The target is a DHHA1 domain-containing protein from Streptomyces, possibly a single domain of it.

Target sequence: ATDVDGTLVVTATTDGDARALALAVRERLPATRPGVVVVGSPAGERATLVAAVNGAARSAGRDASALVKRLLDGRGGGSPELAQGGGIPSDRLPGTLDSVPALLFRA

Starting nanobody, numbered sequentially along the chain: QVQLQESGGGLVQAGGSLRLSCAKSGRSSSIIIAGWFRQAPGKEREFVAAILWSGEATNYADSVKGRFTILRDKGMNTAYLQMNSLEPEDTAVYYCAATNNYSTRESTYKFWGQGTQVTVSS

Structure prediction before any mutation:
């Protein structure tokens, strides 16, 4: 996990269910630390992103839907706790996941 | 070892502008964030602004948002602090600093310049 000014950030890629992995990883993070999880799942030429945010991160103002929209140029949606979007090229997925810490650093 | 050197400080009247520069020398691929901190007489050193060394993501202290802009050279050797609408309370020694963390916290910054004085007269 990467620490961004006290927020724990975990990114991962899976062949499987990105939503299930994002939820599982979120539940393993300390409840007292703000936690943000972003999981990508490539499927052929396109990929899906799922973002999950724990309660401490919500209290700190983090929003999963907003994060997905920023990662996908306005596309995607969901709740403040869990959001997703797709349609990115699978070969862009590693770079998209790598950008999450810098995006969260931006005030 | 990374070395940082500030320049561009000086005396300016309230409402004026200054541009500080921070030149980075030496080699270290671990530097992620360049930042500016300041220390006014009798106060603790405080965060001012930071920028991702390889990109353009920025973070600003609330007290300077809208007035200060942090920038970097595309070659990643120099960071700048453009300070506009300066006020007497901006008077301080300004320090350039660098860290390998995504952080605005002073304790995470490993490399520091010697500082440059900015004085804003009323």
């Amino acid at each position: 996990a990467t620490d961004v000014d006290g927020t724990l950030v975990v990114t991962a890629t899976t062949d499987g269910d990105a939503r299930a992995l994002a939820l599982a990883v979120r539940e393993r993070l300390p409840a007292t630390r703000p936690g943000v999880v972003v999981v990508g799942s490539p499927a052929g030429e396109r990929a899906t992103l799922v973002a999950a945010v724990n309660g401490a991160a919500r209290s700190a103002g983090r929003d999963a839907s907003a994060l997905v929209k920023r990662l996908l140029d306005g596309r995607g949606g969901g709740s403040p706790e869990l959001a997703q979007g797709g349609g990115i090229p699978s070969d862009r997925l590693p770079g998209t996941l790598d950008s999450v810490p810098a995006l969260l650093f931006r005030a | 070892q990374v070395q940082l050197q500030e320049s561009g400080g000086g005396l300016v009247q309230a409402g004026g502008s200054l541009r500080l520069s921070c030149a980075k020398s030496g080699r270290s691929s671990s530097i992620i964030i360049a930042g500016w901190f300041r220390q006014a007489p009798g106060k603790e050193r405080e965060f001012v602004a930071a920028i991702l060394w390889s990109g353009e993501a920025t973070n600003y202290a609330d007290s300077v948002k809208g007035r200060f802009t942090i920038l970097r050279d595309k070659g990643m050797n120099t960071a700048y602090l453009q300070m506009n609408s300066l006020e007497p309370e901006d008077t301080a020694v300004y320090y350039c600093a660098a860290t390998n963390n995504y952080s605005t916290r002073e304790s995470t910054y490993k490399f520091w310049g010697q500082g440059t004085q900015v004085t804003v007269s009323s």

All structures and outcomes described here come from computational prediction and scoring of the interface, not from measurement.

The first step, T104V in the binder's CDR3, comes out behind the starting design in the prediction. Thr104 hydrogen bonds to target Asp5 through both its backbone and its side chain, and rests against Asp5 and target Phe105. Valine has nearly the same shape but carries a methyl in place of the hydroxyl, and with it the complex cannot be placed with confidence. The likely reason is that the aspartate needs a polar partner here, which shape alone cannot supply. Thr104 stays.

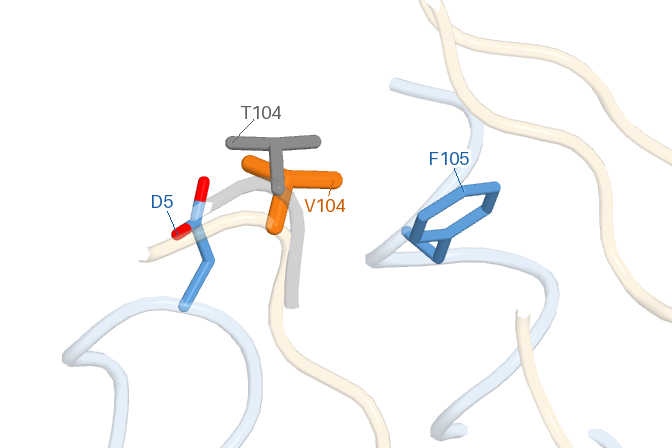
T104V beside target Asp5 and Phe105, with the old side chain in gray, the new one in orange and target residues in blue. Only one of the repeated predictions is pictured each time, with dashes for its possible hydrogen bonds; the text goes by what most predictions agree on, which may be fewer bonds.

The next step pairs L52V with A57S in CDR2 and is predicted to boost binding. Leu52 only grazes target Ala102, whereas the shorter Val52 packs against both Ala102 and Phe105. Ala57 makes slight contact with target Ala102, Phe105 and Arg106, while Ser57 hydrogen bonds to the backbone of Ala102 and sits against that residue and Arg106. Compact side chains seem to let CDR2 settle against this helical stretch of the target, with the serine adding a polar anchor. Either substitution could account for the gain, and both are carried into the new running best.

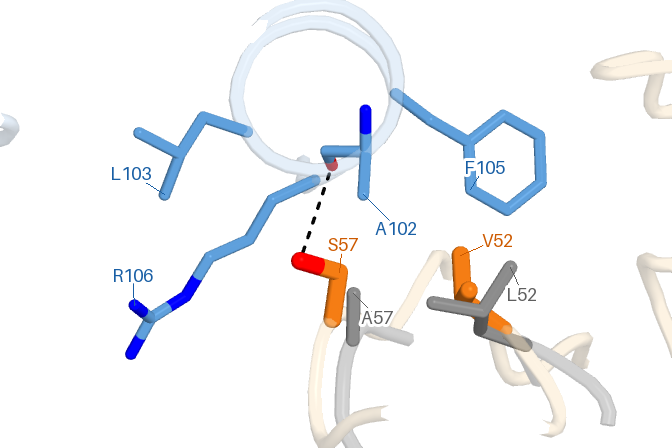
L52V and A57S with target Ala102, Leu103, Phe105 and Arg106.

N59L, also in CDR2, gives a far poorer predicted binder than the running best. Asn59 hydrogen bonds to the backbone of target Phe105 and packs against Phe105 and Ala107. Leucine is similar in size but has no amide to make that bond, and the variant has no reliable docked arrangement. Even beside an aromatic ring, this position appears to need a polar group that can satisfy the target's backbone. Asn59 is retained.

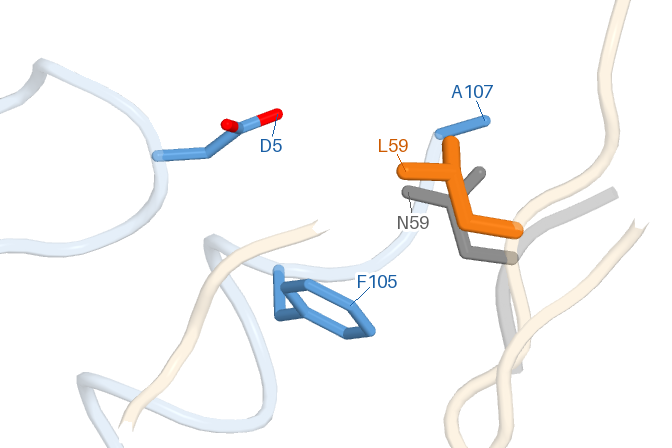
N59L with target Asp5, Phe105 and Ala107.

With T58A, the score is essentially unchanged. The binder's Thr58 forms a backbone-to-backbone hydrogen bond with Ala107, the last residue of the target chain, while Ala58 only brushes target Arg106 and Ala107. That the bond can go at so little cost suggests it is a minor part of the interface. The running best keeps its threonine.

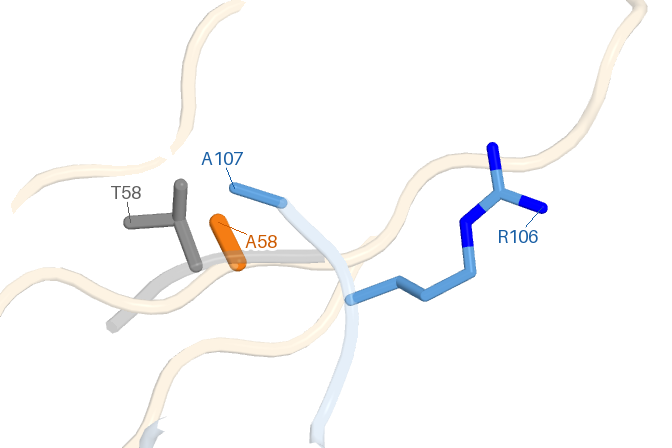
T58A near target Arg106 and Ala107.

Combining I33V, S57G and Y102S is predicted to diminish binding sharply. In the running best, Ile33 of CDR1 lies against target Phe105, and Ser57 bonds to the backbone of target Ala102. The binder's Tyr102, in CDR3, reaches across target Thr2, Val4, Pro101, Ala102 and Phe105, and its backbone pairs with that of Asp5. All three substitutions remove atoms from the interface, and no trustworthy complex emerges. Losing the broad tyrosine ring is a plausible main cause, though this step cannot separate it from the other changes. None of the three is adopted.

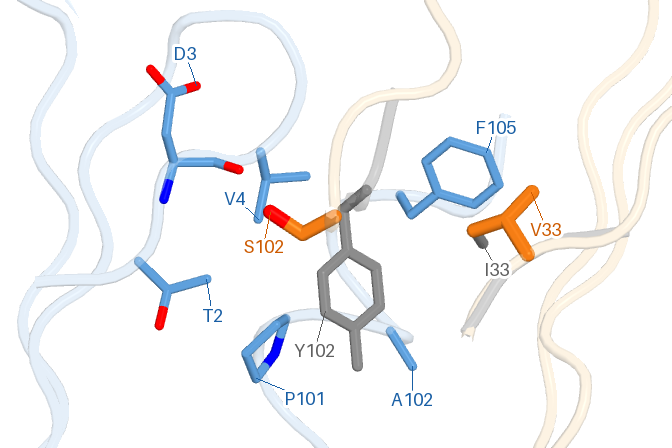
Y102S and I33V laid onto the earlier design's pose, with target Thr2, Asp3, Val4, Pro101, Ala102 and Phe105.

T58S comes out level with the running best in the prediction. Serine preserves the backbone hydrogen bond that Thr58 makes with target Ala107. Since that bond uses main-chain atoms, the threonine's methyl group probably has little to do at the interface, in keeping with the neutral result for alanine. The running best is unchanged.

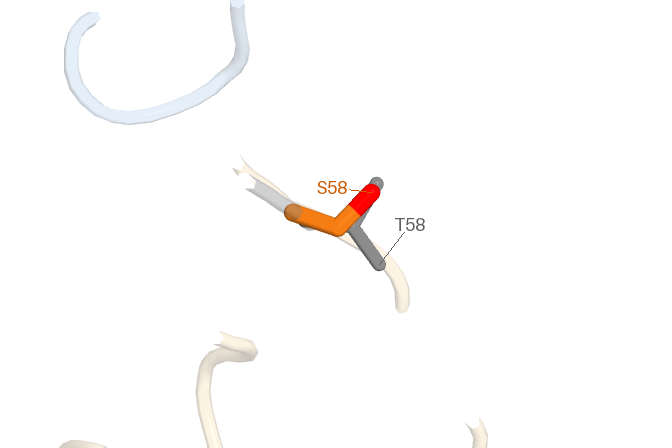
T58S, with no target residue close enough to be drawn.

S28D, in CDR1, is superior by the score. Neither the serine nor the aspartate makes a lasting contact with the target, so the contacts do not explain the gain. An added negative charge could influence the loop's conformation or longer-range electrostatics, but that is conjecture. Asp28 joins the running best.

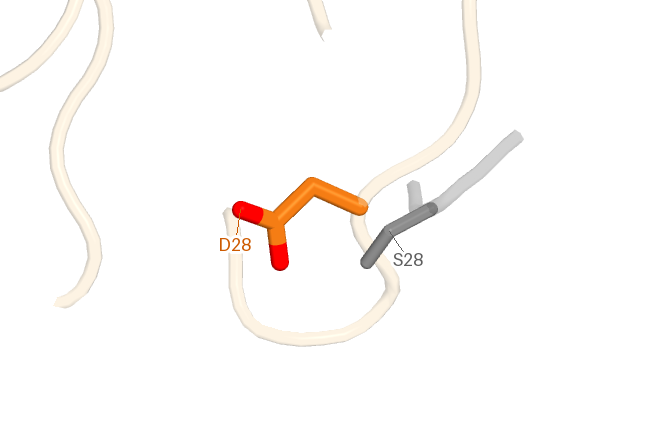
S28D, which lies too far from the target for any of its residues to be shown.

Next, I33L yields a poorer predicted binder. Leucine still packs against target Phe105, as Ile33 does, but the binder's Val52 loses its own contact with that ring. The two isomers differ in where they branch, and leucine carries its bulk farther from the backbone, which may disturb the way neighboring side chains share the phenylalanine. A substitution can keep its own contact and still cost another one nearby. Ile33 remains in place.

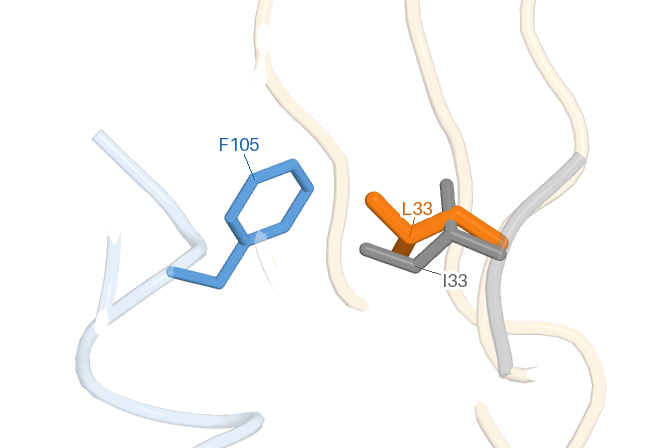
I33L against target Phe105.

The pair S57N and Y102D falls far behind the running best in the prediction. Asparagine puts a larger polar group where Ser57 fits against target Ala102 and Arg106. Aspartate replaces the binder's Tyr102 ring with a short, charged side chain, facing a largely nonpolar patch that includes target Val4, Pro101 and Phe105 and lying near the acidic Asp3 and Asp5. The binding geometry becomes uncertain. Lost packing and an unwelcome charge would explain this, although the asparagine may contribute too, and both substitutions are dropped.

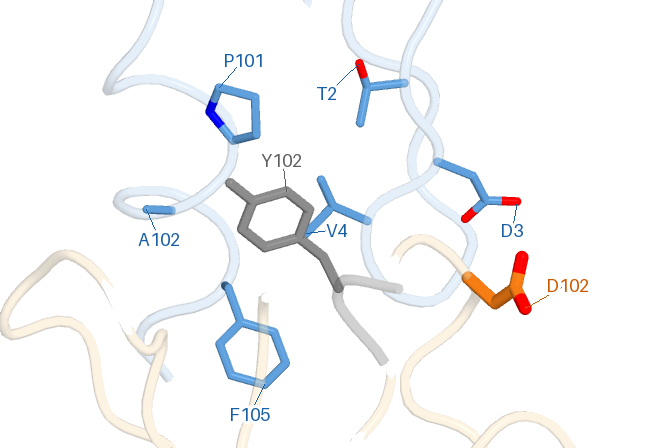
Y102D superimposed on the earlier design's pose, with target Thr2, Asp3, Val4, Pro101, Ala102 and Phe105.

A50K, at the start of CDR2, is greatly inferior by the score. The methyl group of Ala50 sits directly against target Phe105, and with lysine there the prediction no longer settles on a dependable complex. A long, charged side chain probably takes up room the ring needs, and burying its amine would be costly. Any attraction to nearby target Asp5 evidently fails to compensate. Ala50 is kept.

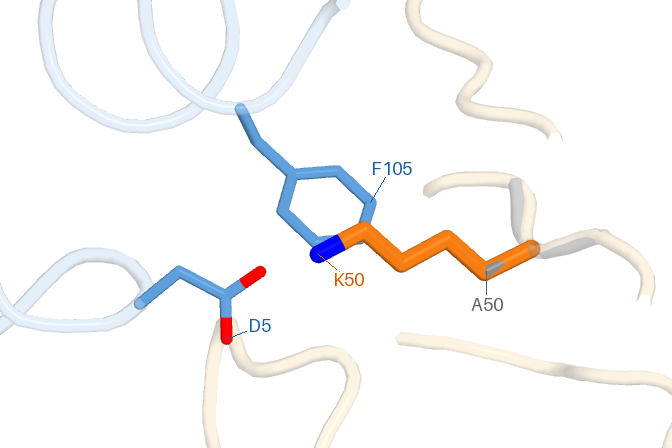
A50K laid onto the earlier design's pose, with target Asp5 and Phe105.

Together, S57R and T58I are predicted to diminish binding severely. Before the change, Ser57 bonds to the backbone of target Ala102 and Thr58 to that of Ala107, and afterward the binder has no well-supported position on the target. Arginine removes the small hydroxyl-bearing anchor and brings bulk and positive charge close to target Arg106. Because position 58 has tolerated other side chains, arginine is the likelier cause, but isoleucine is not tested alone. Neither is carried forward.

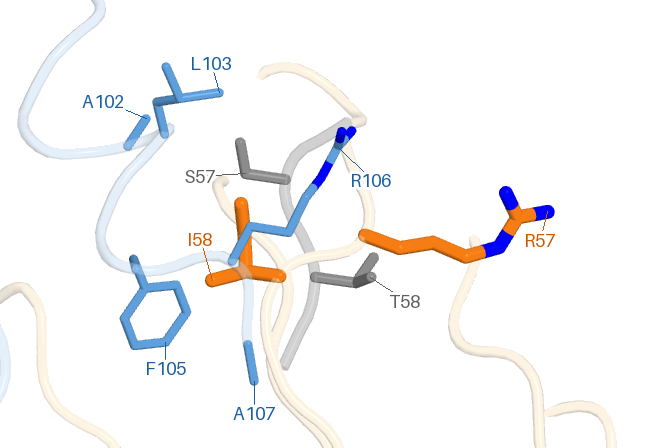
S57R and T58I placed on the earlier design's pose, with target Ala102, Leu103, Phe105, Arg106 and Ala107.

N101R, in CDR3, comes out ahead in the prediction. The binder's Asn101 has no consistent contact with the target, while the longer arginine just reaches target Asp3. A positive charge suits this acidic edge of the site, so electrostatic attraction is a reasonable explanation. The contact is only glancing, however, and no salt bridge is established. Arg101 becomes part of the running best.

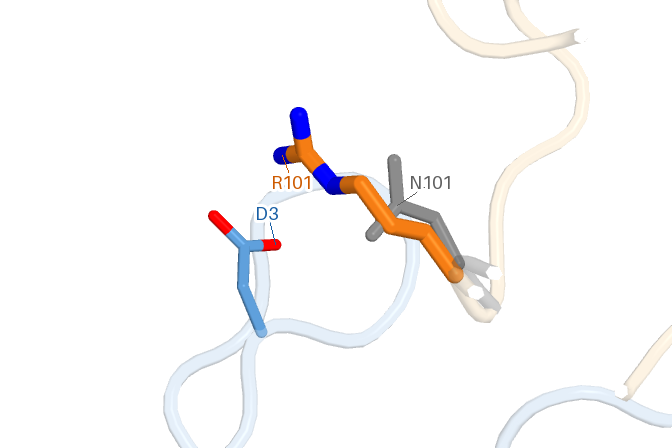
N101R and target Asp3.

S103F is inferior by the score. The binder's Ser103 hydrogen bonds to target Asp5, and phenylalanine trades that bond for packing against Asp3 and Asp5. Elsewhere, framework residue Tyr60 loses its backbone hydrogen bond with target Ala107, hinting that the binder shifts as a whole. A nonpolar ring laid over acidic residues appears to be a poor exchange for a hydroxyl that bonds to one of them. The serine stays.

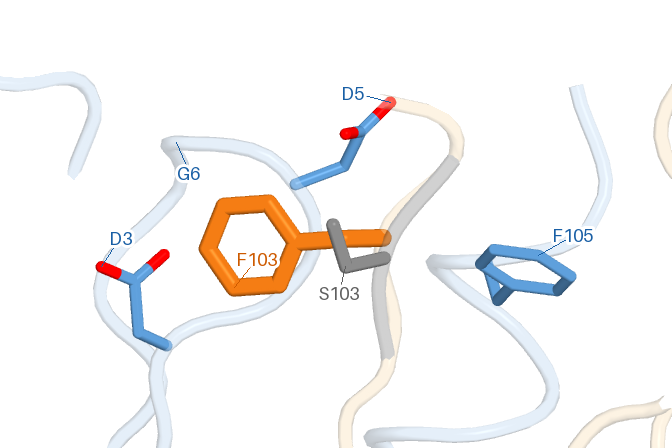
S103F with target Asp3, Asp5, Gly6 and Phe105.

At the same position, S103G makes a much poorer predicted binder. Glycine gives up the hydrogen bond to target Asp5 and is left only skimming Asp5 and Phe105. The losses spread across the binder: Val52 no longer packs on target Ala102, Tyr102 comes away from target Thr2, and Tyr60 again loses its bond to Ala107. Since both a larger and a smaller residue fall short, the serine hydroxyl probably helps hold CDR3 in register, and glycine's flexibility may loosen the loop further. Ser103 is again retained.

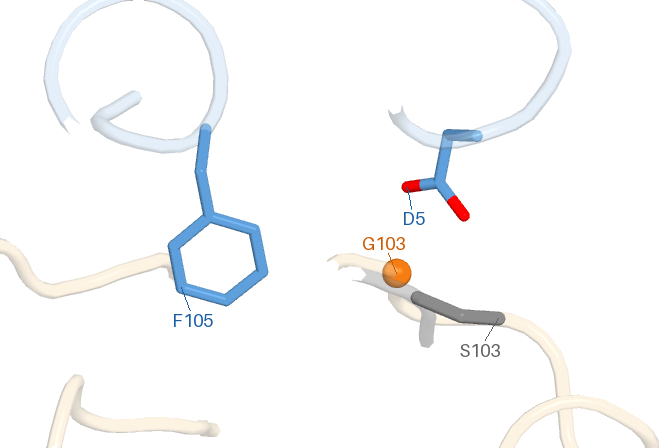
S103G with target Asp5 and Phe105.

The combination of I33V, G55A and T58V is predicted to boost binding. Val33 maintains the packing on target Phe105 and, like isoleucine, branches close to the backbone. Ala55 adds a light touch on target Ala102, where glycine has no steady contact, and Val58 keeps the backbone hydrogen bond to target Ala107. These modest changes may refine the fit, but the gain cannot be assigned to any one of them. The result also suggests that I33V is not the main problem in its earlier combination with S57G and Y102S. All three substitutions enter the running best.

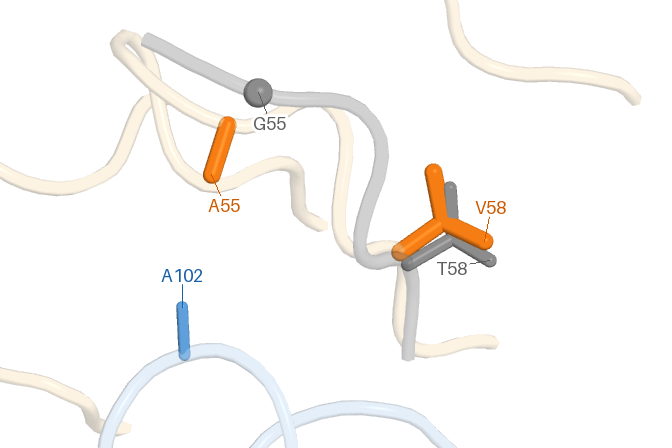
T58V and G55A, shown with target Ala102.

Y102V lands far behind in the prediction. The binder's Tyr102 bridges two parts of the target, the strand bearing Thr2 and Val4 and the helix bearing Pro101, Ala102 and Phe105, while its backbone bonds to Asp5. Valine is hydrophobic but presumably too short to span that surface, and no convincing complex is found. This substitution is made alone, so it shows that losing the tyrosine can be enough to cause a collapse like those seen in the combinations containing Y102S and Y102D. Tyr102 is kept.

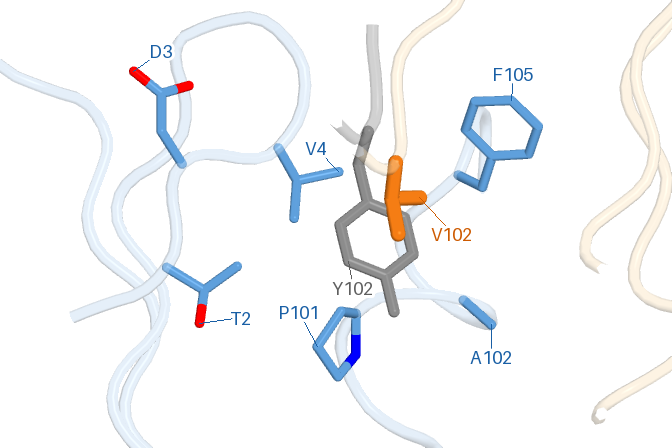
Y102V with target Thr2, Asp3, Val4, Pro101, Ala102 and Phe105.

A step combining A50W, S57R and Y102L is far inferior by the score. Tryptophan puts a very large ring where Ala50 meets target Phe105, arginine removes the Ser57 hydrogen bond to target Ala102, and leucine offers less surface than the binder's Tyr102. The variant cannot be docked with any certainty. Each change is a plausible cause, and their shares are unknown, though the outcome agrees with the earlier results for lysine at position 50 and valine at position 102. All three are discarded.

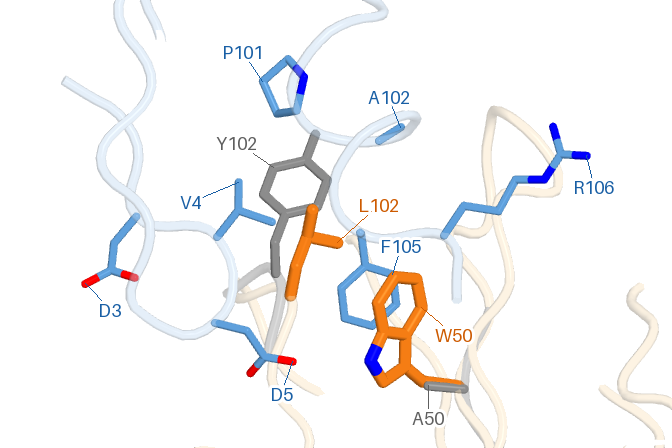
Y102L and A50W overlaid on the earlier design's pose, with target Asp3, Val4, Asp5, Pro101, Ala102, Phe105 and Arg106.

The best design overall carries S28D, I33V, L52V, G55A, A57S, T58V and N101R. It is a far better predicted binder than the starting nanobody, and its interface is modelled with confidence.

Final sequence: QVQLQESGGGLVQAGGSLRLSCAKSGRDSSIIVAGWFRQAPGKEREFVAAIVWSAESVNYADSVKGRFTILRDKGMNTAYLQMNSLEPEDTAVYYCAATNRYSTRESTYKFWGQGTQVTVSS

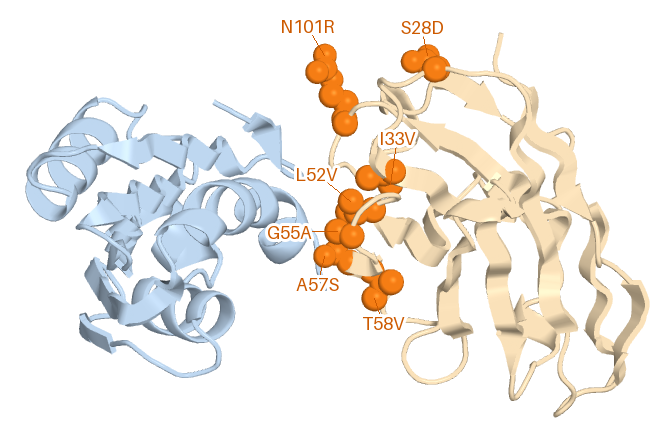
The whole final complex, with the target in pale blue, the binder in pale orange and the side chains that differ from the start as orange spheres.

The predictions favor a binder that surrounds target Phe105 with compact nonpolar side chains, here Val33, Ala50 and Val52, and lays a large aromatic residue, Tyr102, across the target's strand and helix. Around that core they favor well-placed polar groups: the hydroxyls of Ser103 and Thr104 for target Asp5, the amide of Asn59 for the backbone of Phe105, and Ser57 for the backbone of Ala102, though position 57 is only ever varied alongside others. Binder positions 58 and 60 meet target Ala107 through the main chain, and position 58 accepts several small side chains. At the margins, Arg101 near target Asp3 is favored, as is Asp28 for reasons the contacts do not reveal.

The predictions disfavor long or bulky residues at binder position 50, leucine at 33, smaller replacements for Tyr102, and the loss of hydrogen-bonding side chains at 59, 103 or 104, even when the replacement has much the same shape. Larger residues at 57 also warrant caution, since they appear only in combinations that score poorly.